# Reading side-chain swaps in a minibinder for a Rieske domain

The target is a Rieske domain-containing protein from unclassified Candidatus Rokubacteria, and the sequence shown may be just one domain of it.

Target sequence: MQDATRRDTWVRIGAVDRFEAGRITPVPLEWPTRAPDGPRTRLSVYVRRNADGSFVVFHGRCPDTGAPLAWDPRTERFFCPCRGSVFDREGRVLAGPAPRPLDRHRWKVEAGVLYAGRISGQEGPAFPLAV

Starting binder, 79 residues: GEEYADGAYYPSDPRMIRGIIKNVLEYKRKGKEFTKEQYEMYAEIVRYYAKDKKEAEKYVRELKEVYEEIQRLRERRKQ

The site combines target strand residues, including Asp72, Arg77, Phe79, Gly84 and Val86, with loops bearing Arg74, Pro81 and Leu94 to Gly96. Every structure, and every rise, fall or tie in affinity, is a computational estimate rather than a measurement. Each design makes swaps in the current lead, initially the starting binder, and is compared with it.

## Design 1

The binder's Ile20, in helix 1, only grazes target Gly84. What does p.Ile20Tyr do?

Predicted affinity is lower, and the swap is dropped. The binder can no longer be placed reliably, so crowding by the larger ring is only a guess.

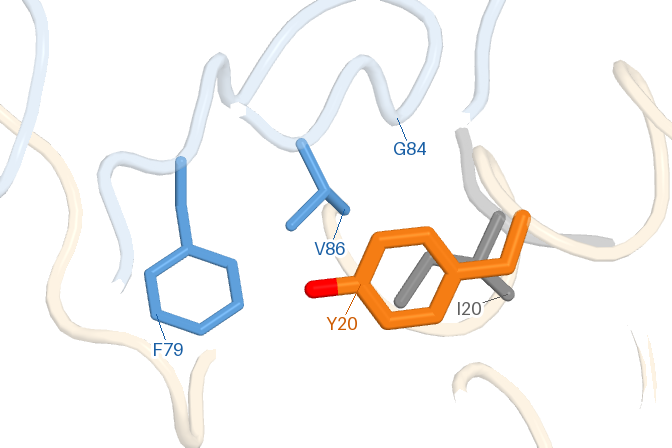
The p.Ile20Tyr swap near target Phe79, Gly84 and Val86, with the old side chain gray, the new one orange and target residues blue. Each close-up shows one of several predicted models, with close polar atoms joined by dashes; the text counts only contacts that most of the models share.

## Design 2

Binder loop residue Ala5 brushes target Pro26, while Glu44 in helix 2 forms a salt bridge with target Arg77. How does p.Ala5Gly + p.Glu44Ile fare?

The pair is rejected, with lower predicted affinity. The pose is again uncertain. Isoleucine cannot pair with arginine's charge and glycine may loosen the loop, but neither effect is isolated.

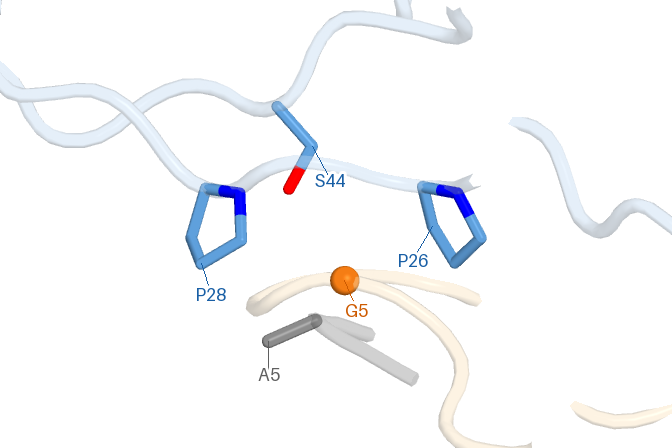
The p.Ala5Gly swap near target Pro26, Pro28 and Ser44.

## Design 3

In binder helix 1, Asn23 rests against target Gly96. What follows from p.Asn23Ala?

Predicted affinity is far higher, making this the current lead. Ala23 lies against target Gly84, and binder Ile20 now meets target Phe79, although binder Tyr10 leaves target Ala70 and Phe79. A more compact side chain probably lets the helix settle against a surface where glycine exposes the backbone.

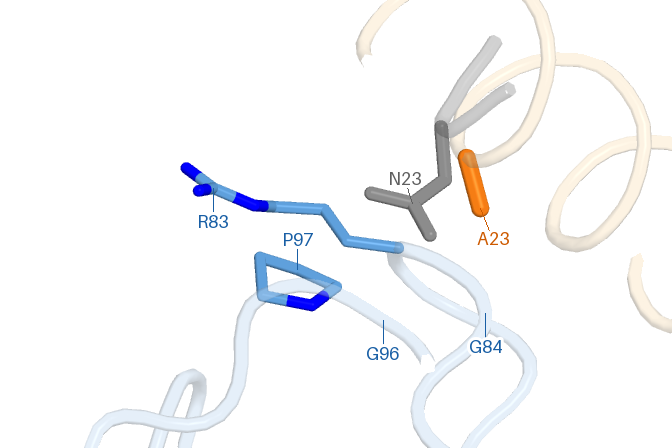
The p.Asn23Ala swap near target Arg83, Gly84 and Gly96.

## Design 4

Binder Gly19 in helix 1 skims target Pro81 to Gly84, and Met41 in helix 2 lies on target Val86 and Leu94. What comes of p.Gly19Thr + p.Met41Thr?

This becomes the current lead, with higher predicted affinity. Thr19 meets target Phe79, Pro81 and Arg83 and hydrogen-bonds to the Pro81 backbone. Thr41 keeps methionine's partners and adds target Ala95, while binder Gln38 loses its hydrogen bond to target Leu94. Filling the space beside glycine plausibly helps, though either swap could be responsible.

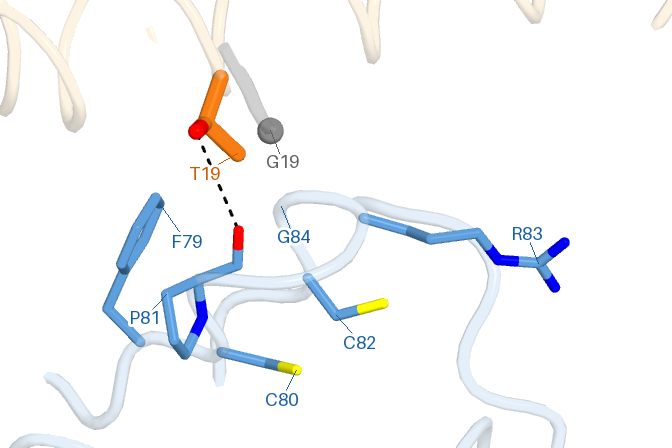
The p.Gly19Thr swap beside target Phe79 to Gly84.

## Design 5

The binder's loop Asp6 grazes target Ser44, its Met16 in helix 1 contacts target Phe79, and its Tyr48 in helix 2 lies on target Arg74 and Thr75, hydrogen-bonding to the arginine. Where does p.Asp6Gln + p.Met16Val + p.Tyr48Ala leave affinity?

Predicted affinity is higher, and all three swaps enter the current lead. The pose shifts: Gln6 brushes target Pro28 and Tyr46, Val16 stays on Phe79, and Ala48 bonds to Arg74 through its own backbone. Smaller helix side chains may ease the fit, but no single swap can be credited.

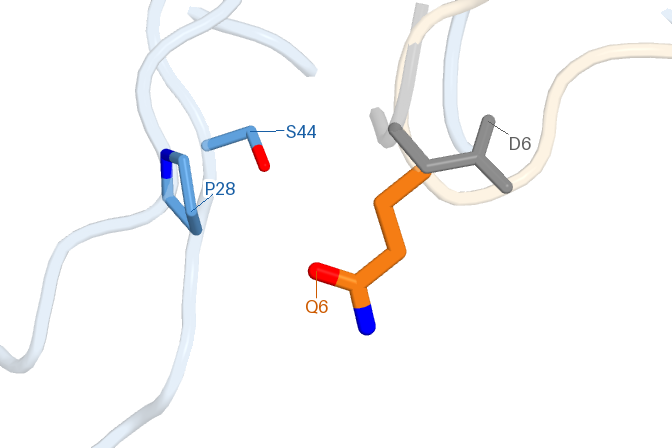
The p.Asp6Gln swap near target Pro28 and Ser44.

## Design 6

Binder Ala5 now sits on target Pro26, Tyr49 in helix 2 touches and hydrogen-bonds to target Asp72, and Lys78 in helix 3 has no lasting partner. What about p.Ala5Asn + p.Tyr49Phe + p.Lys78Ala?

Predicted affinity is about the same, so the current lead stays. Asn5 moves to target Pro68, and Ala78 remains unengaged. Phe49 still touches Asp72 without the hydrogen bond, suggesting that the hydroxyl adds little.

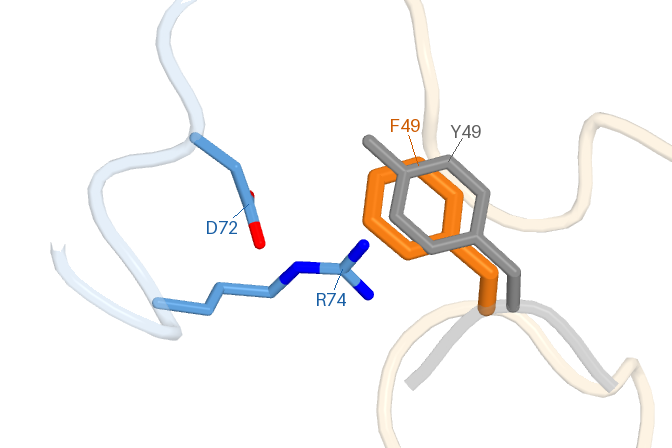
The p.Tyr49Phe swap near target Asp72 and Arg74.

## Design 7

With binder Ala5 on target Pro26 and Tyr49 bonded to target Asp72, what does p.Ala5Gly + p.Tyr49Phe bring?

The current lead stands, as predicted affinity hardly moves. Gly5 loses contact, Phe49 stays against Asp72, and binder Tyr9 reaches target Ala70. Tolerance of Gly5 here casts suspicion on Ile44 in design 2, although the surrounding binder has changed.

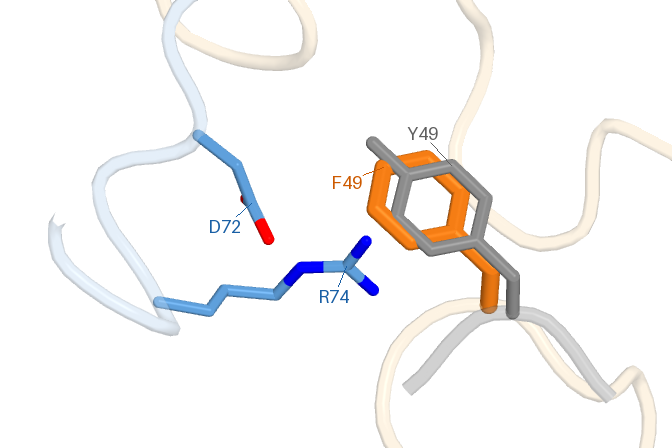
The p.Tyr49Phe swap beside target Asp72 and Arg74.

## Design 8

Binder Tyr27 in helix 1 lies on target Gly96 and hydrogen-bonds to its backbone. Binder Gln38 in helix 2 touches target Ala95, and Tyr49 bonds to target Asp72. How does p.Tyr27Thr + p.Gln38Phe + p.Tyr49Phe compare?

Predicted affinity is far lower, and the set is discarded. Thr27 falls out of contact, while Phe38 spreads over target Leu94 to Gly96. Phe49, still on Asp72, was tolerated before, so the likely causes are the lost Tyr27 anchor, the bulk at 38, or both.

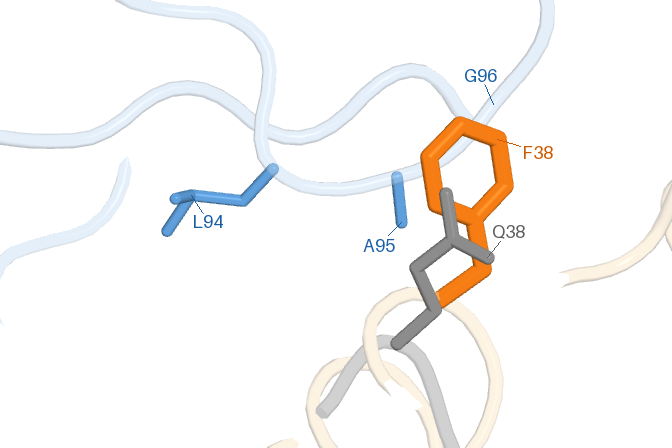
The p.Gln38Phe swap near target Leu94, Ala95 and Gly96.

## Design 9

Binder loop residue Tyr4 touches target Asp72 and hydrogen-bonds to target Arg74, while Ala5 meets target Pro26 and Tyr49 bonds to Asp72. What results from p.Tyr4Met + p.Ala5Asn + p.Tyr49His?

A near tie in predicted affinity keeps the current lead. Met4 and Asn5 only brush the Pro26 region, and histidine, also a hydrogen-bond donor, retains the link to Asp72. Tyr4's contacts appear dispensable.

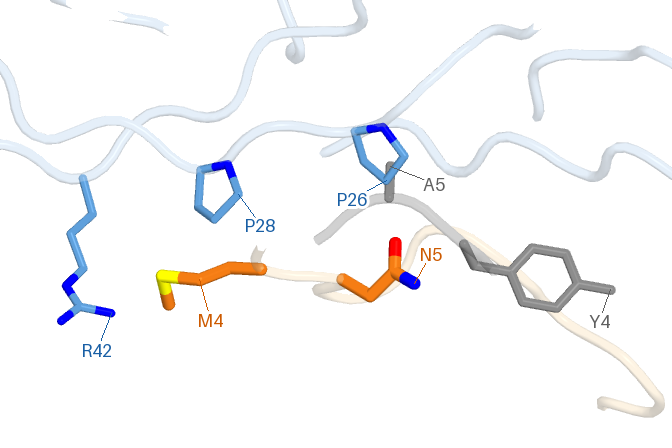
The p.Tyr4Met and p.Ala5Asn swaps near target Pro26, Pro28 and Arg42, with the old binder overlaid on the new pose.

## Design 10

In the binder's opening loop, Glu2 forms a salt bridge with target Arg74, Glu3 grazes target Pro73, and Tyr4 engages target Asp72 and Arg74. What is the effect of p.Glu2Arg + p.Glu3Lys + p.Tyr4Phe?

Predicted affinity is essentially unchanged, and nothing is adopted. None of the new residues holds a contact. Since even reversing the charges costs little, this end is probably mobile and peripheral.

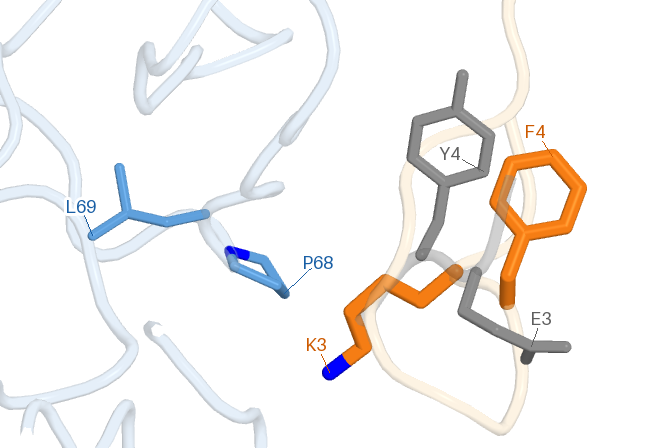
The p.Tyr4Phe and p.Glu3Lys swaps near target Pro68 and Leu69, with the old binder overlaid on the new pose.

## Design 11

Binder Ala5 contacts target Pro26, and Tyr49 bonds to target Asp72. How does p.Ala5Asn + p.Tyr49Phe do?

The current lead remains, with predicted affinity level. The pose shifts, leaving Asn5 just grazing Pro26 and Phe49 on Asp72. The match with design 6 suggests that p.Lys78Ala mattered little there.

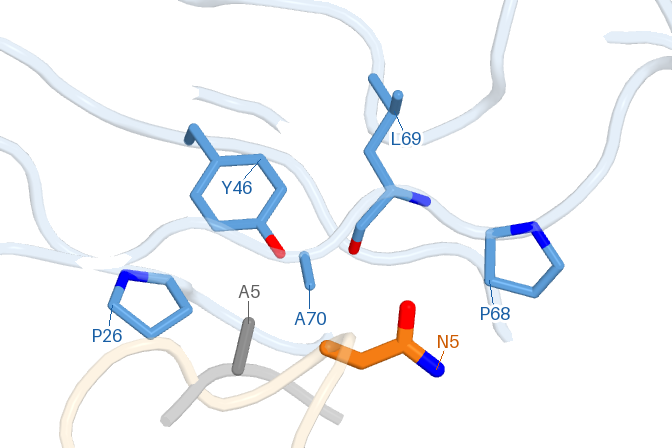
The p.Ala5Asn swap near target Pro26, Tyr46 and Pro68 to Ala70.

## Design 12

Binder Glu2 pairs with target Arg74, and Ala23 now lightly touches target Arg83 and Gly84. What happens with p.Glu2Ser + p.Ala23Gly?

Lower predicted affinity rules out the pair. Ser2 has no stable partner, and Gly23 grazes only Arg83. Losing Glu2 was tolerated in design 10, so Gly23 is the likelier cause: glycine removes a methyl group and tends to destabilize helices.

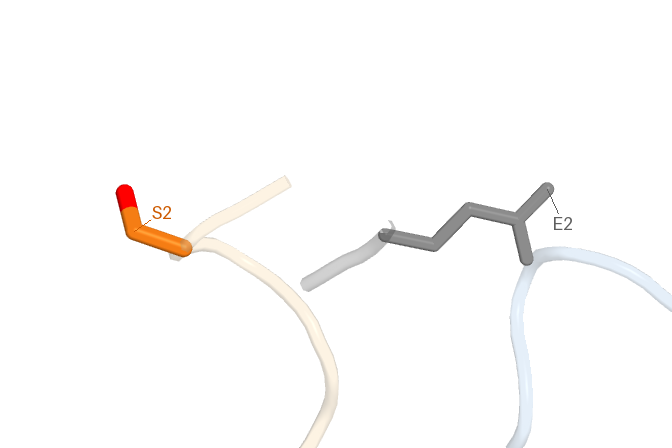
The p.Glu2Ser swap, with the old binder overlaid on the new pose and no target residue near enough to draw.

## Design 13

The binder's Gln6 brushes target Pro28 and Tyr46, its loop Tyr9 rests on target Phe79 and Pro81, and its Ala23 skims target Arg83 and Gly84. What does p.Gln6Asn + p.Tyr9Ile + p.Ala23Thr yield?

Predicted affinity is similar, leaving the current lead in place. In a shifted pose, Asn6 disengages, Ile9 covers target Ala70 and Phe79, and Thr23 hydrogen-bonds to the Arg83 backbone. Position 9 seems to accept another hydrophobic shape, and position 23 a compact polar group.

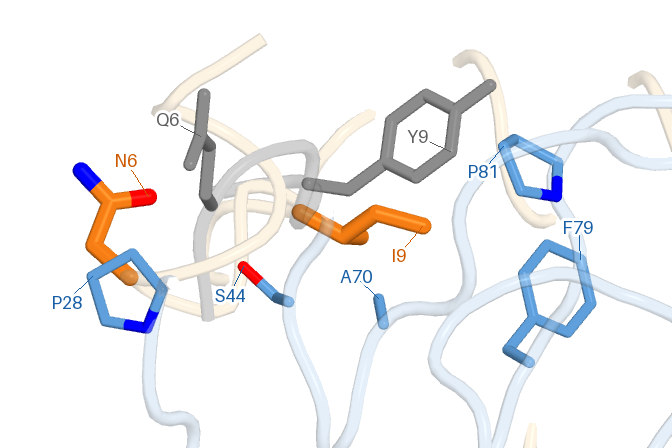
The p.Tyr9Ile and p.Gln6Asn swaps near target Pro28, Ala70, Phe79 and Pro81.

## Design 14

Binder Tyr4 engages target Asp72 and Arg74, whereas Leu25 in helix 1 makes no regular contact. Where does p.Tyr4Met + p.Leu25Lys land?

Neither swap is kept, as predicted affinity barely changes. Met4 brushes target Pro68, and Lys25 stays off the interface, which probably explains why its charge is tolerated.

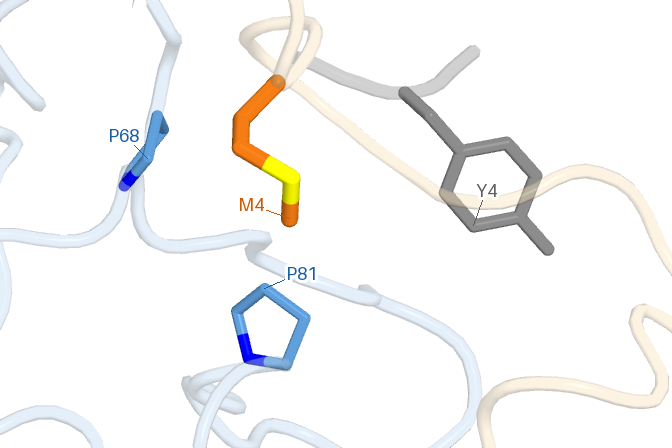
The p.Tyr4Met swap near target Pro68 and Pro81, with the old binder overlaid on the new pose.

## Design 15

Binder Glu2 and Tyr4 both hold target Arg74, with Tyr4 also on target Asp72, while the binder's loop Gly31 has no fixed partner. What follows p.Glu2Gly + p.Tyr4Met + p.Gly31Val?

Predicted affinity holds steady, and so does the current lead. None of the replacements keeps a contact, again suggesting that the opening loop's grip on Arg74 contributes little.

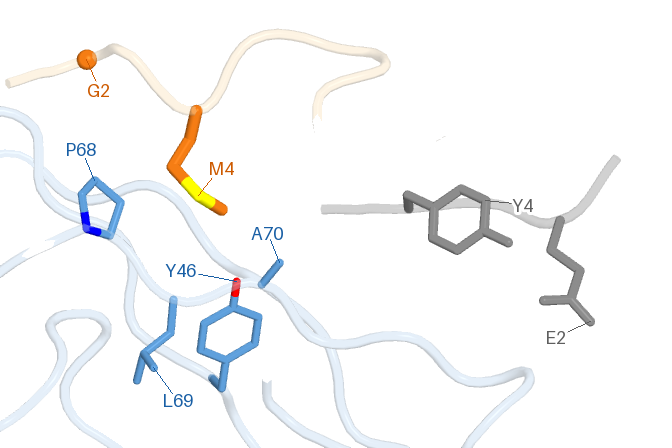
The p.Tyr4Met and p.Glu2Gly swaps near target Tyr46 and Pro68 to Ala70, with the old binder overlaid on the new pose.

## Design 16

Binder loop residue Ala8 sits on target Ala70, and the backbone of binder Ala48 bonds to target Arg74. How does p.Ala8Val + p.Ala48Asp perform?

Predicted affinity is lower, so both are dropped. Val8 leaves Ala70 and merely grazes target Trp71. Asp48 keeps the backbone bond and touches target Thr75, but forms no salt bridge. Valine may fit poorly, or aspartate may shed water without compensation; the two cannot be separated.

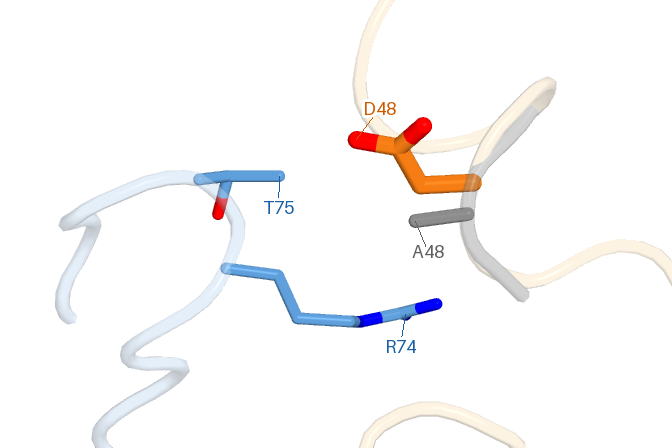
The p.Ala48Asp swap near target Arg74 and Thr75.

## Design 17

Binder Glu2 pairs with target Arg74, Gln38 touches target Ala95, and Tyr49 bonds to target Asp72. What comes of p.Glu2Asp + p.Gln38Tyr + p.Tyr49Trp?

The set is abandoned, with far lower predicted affinity. Asp2 only brushes target Arg42, Tyr38 covers target Leu94 and Ala95, and Trp49 preserves the Asp72 interactions. The contacts do not explain the drop. An aromatic residue at 38, shared with design 8, is suspect, though tryptophan's bulk could contribute.

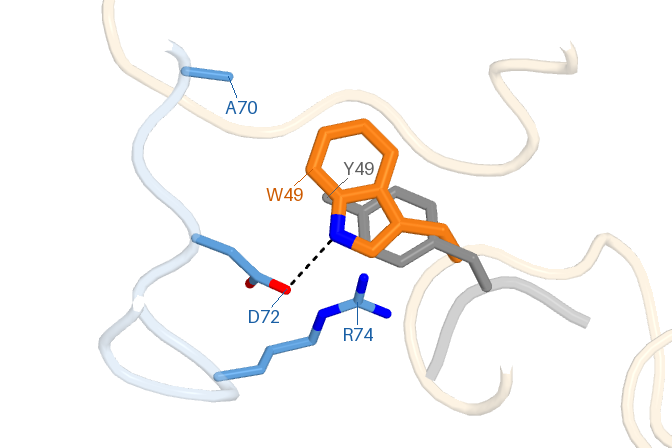
The p.Tyr49Trp swap near target Ala70, Asp72 and Arg74.

## Design 18

Binder Glu2 and Glu44 form salt bridges with target Arg74 and Arg77 respectively, and Ala48 bonds to Arg74 through its backbone. What does p.Glu2Gln + p.Glu44Asp + p.Ala48Thr do?

Predicted affinity is comparable, and the current lead continues. Gln2 and Asp44 lose their partners, while Thr48 trades the backbone bond for packing on target Arg74 and Thr75. Either that packing compensates or the salt bridges matter little, so design 2 may reflect more than a lost charge pair.

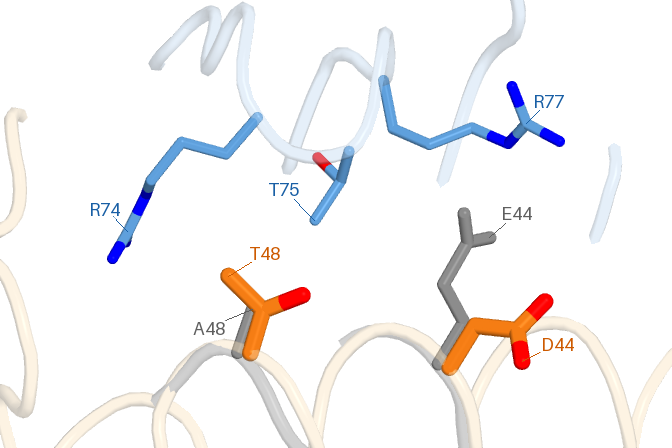
The p.Ala48Thr and p.Glu44Asp swaps near target Arg74, Thr75 and Arg77.

## Design 19

In binder helix 2, Ile45 rests on target Val86. What is the result of p.Ile45Leu?

Predicted affinity shows no real change, and the swap is not retained. Leu45 reaches target Thr75, Arg77 and Phe79 as well as Val86. Both isomers apparently suit this patch, and wider contact need not improve predicted binding.

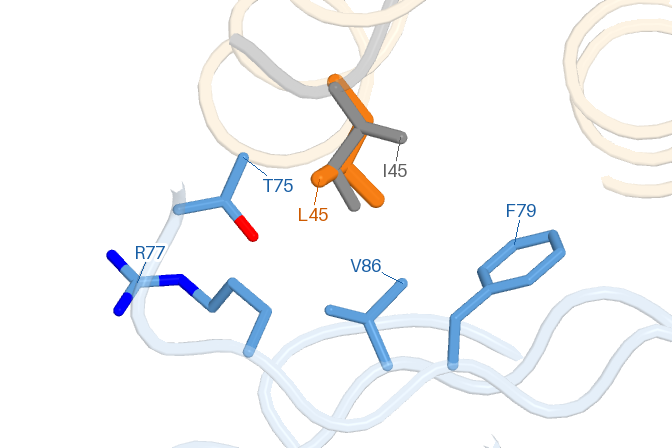
The p.Ile45Leu swap near target Thr75, Arg77, Phe79 and Val86.

## The resulting binder

The best overall is design 5, carrying p.Asp6Gln + p.Met16Val + p.Gly19Thr + p.Asn23Ala + p.Met41Thr + p.Tyr48Ala. Its predicted affinity is far higher than the starting binder's, and its interface is modelled with confidence.

Final sequence: GEEYAQGAYYPSDPRVIRTIIKAVLEYKRKGKEFTKEQYETYAEIVRAYAKDKKEAEKYVRELKEVYEEIQRLRERRKQ

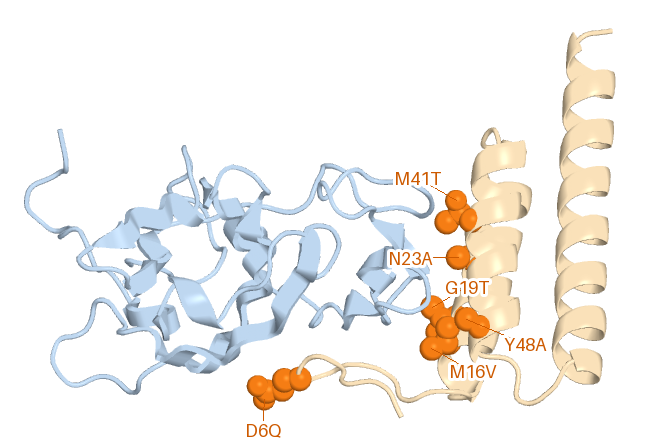
The whole final complex, with the target pale blue, the binder pale orange and side chains that differ from the start as orange spheres.

## What this target wants

The predictions favor covering target Phe79 with hydrophobic surface from binder Tyr9, Val16, Thr19 and Ile20, and target Val86 with Thr41, Tyr42 and isoleucine or leucine at 45. Binder Tyr27 and Tyr42 supply hydrogen bonds to exposed target backbone at Gly96, with Tyr42 also reaching Gly84, though neither is tested alone.

The clearest preference is for a compact side chain at binder position 23. Alanine gives the only large predicted gain, and threonine appears acceptable. Position 49 accommodates tyrosine, phenylalanine or histidine beside target Asp72, position 48 takes alanine or threonine, and positions 2 to 6 are permissive.

The predictions argue against tyrosine at binder position 20 and asparagine at 23. Less certainly, because these swaps come in groups, they disfavor aromatic residues at 38, glycine at 23, shortening Tyr27, isoleucine at 44, and valine at 8 combined with aspartate at 48.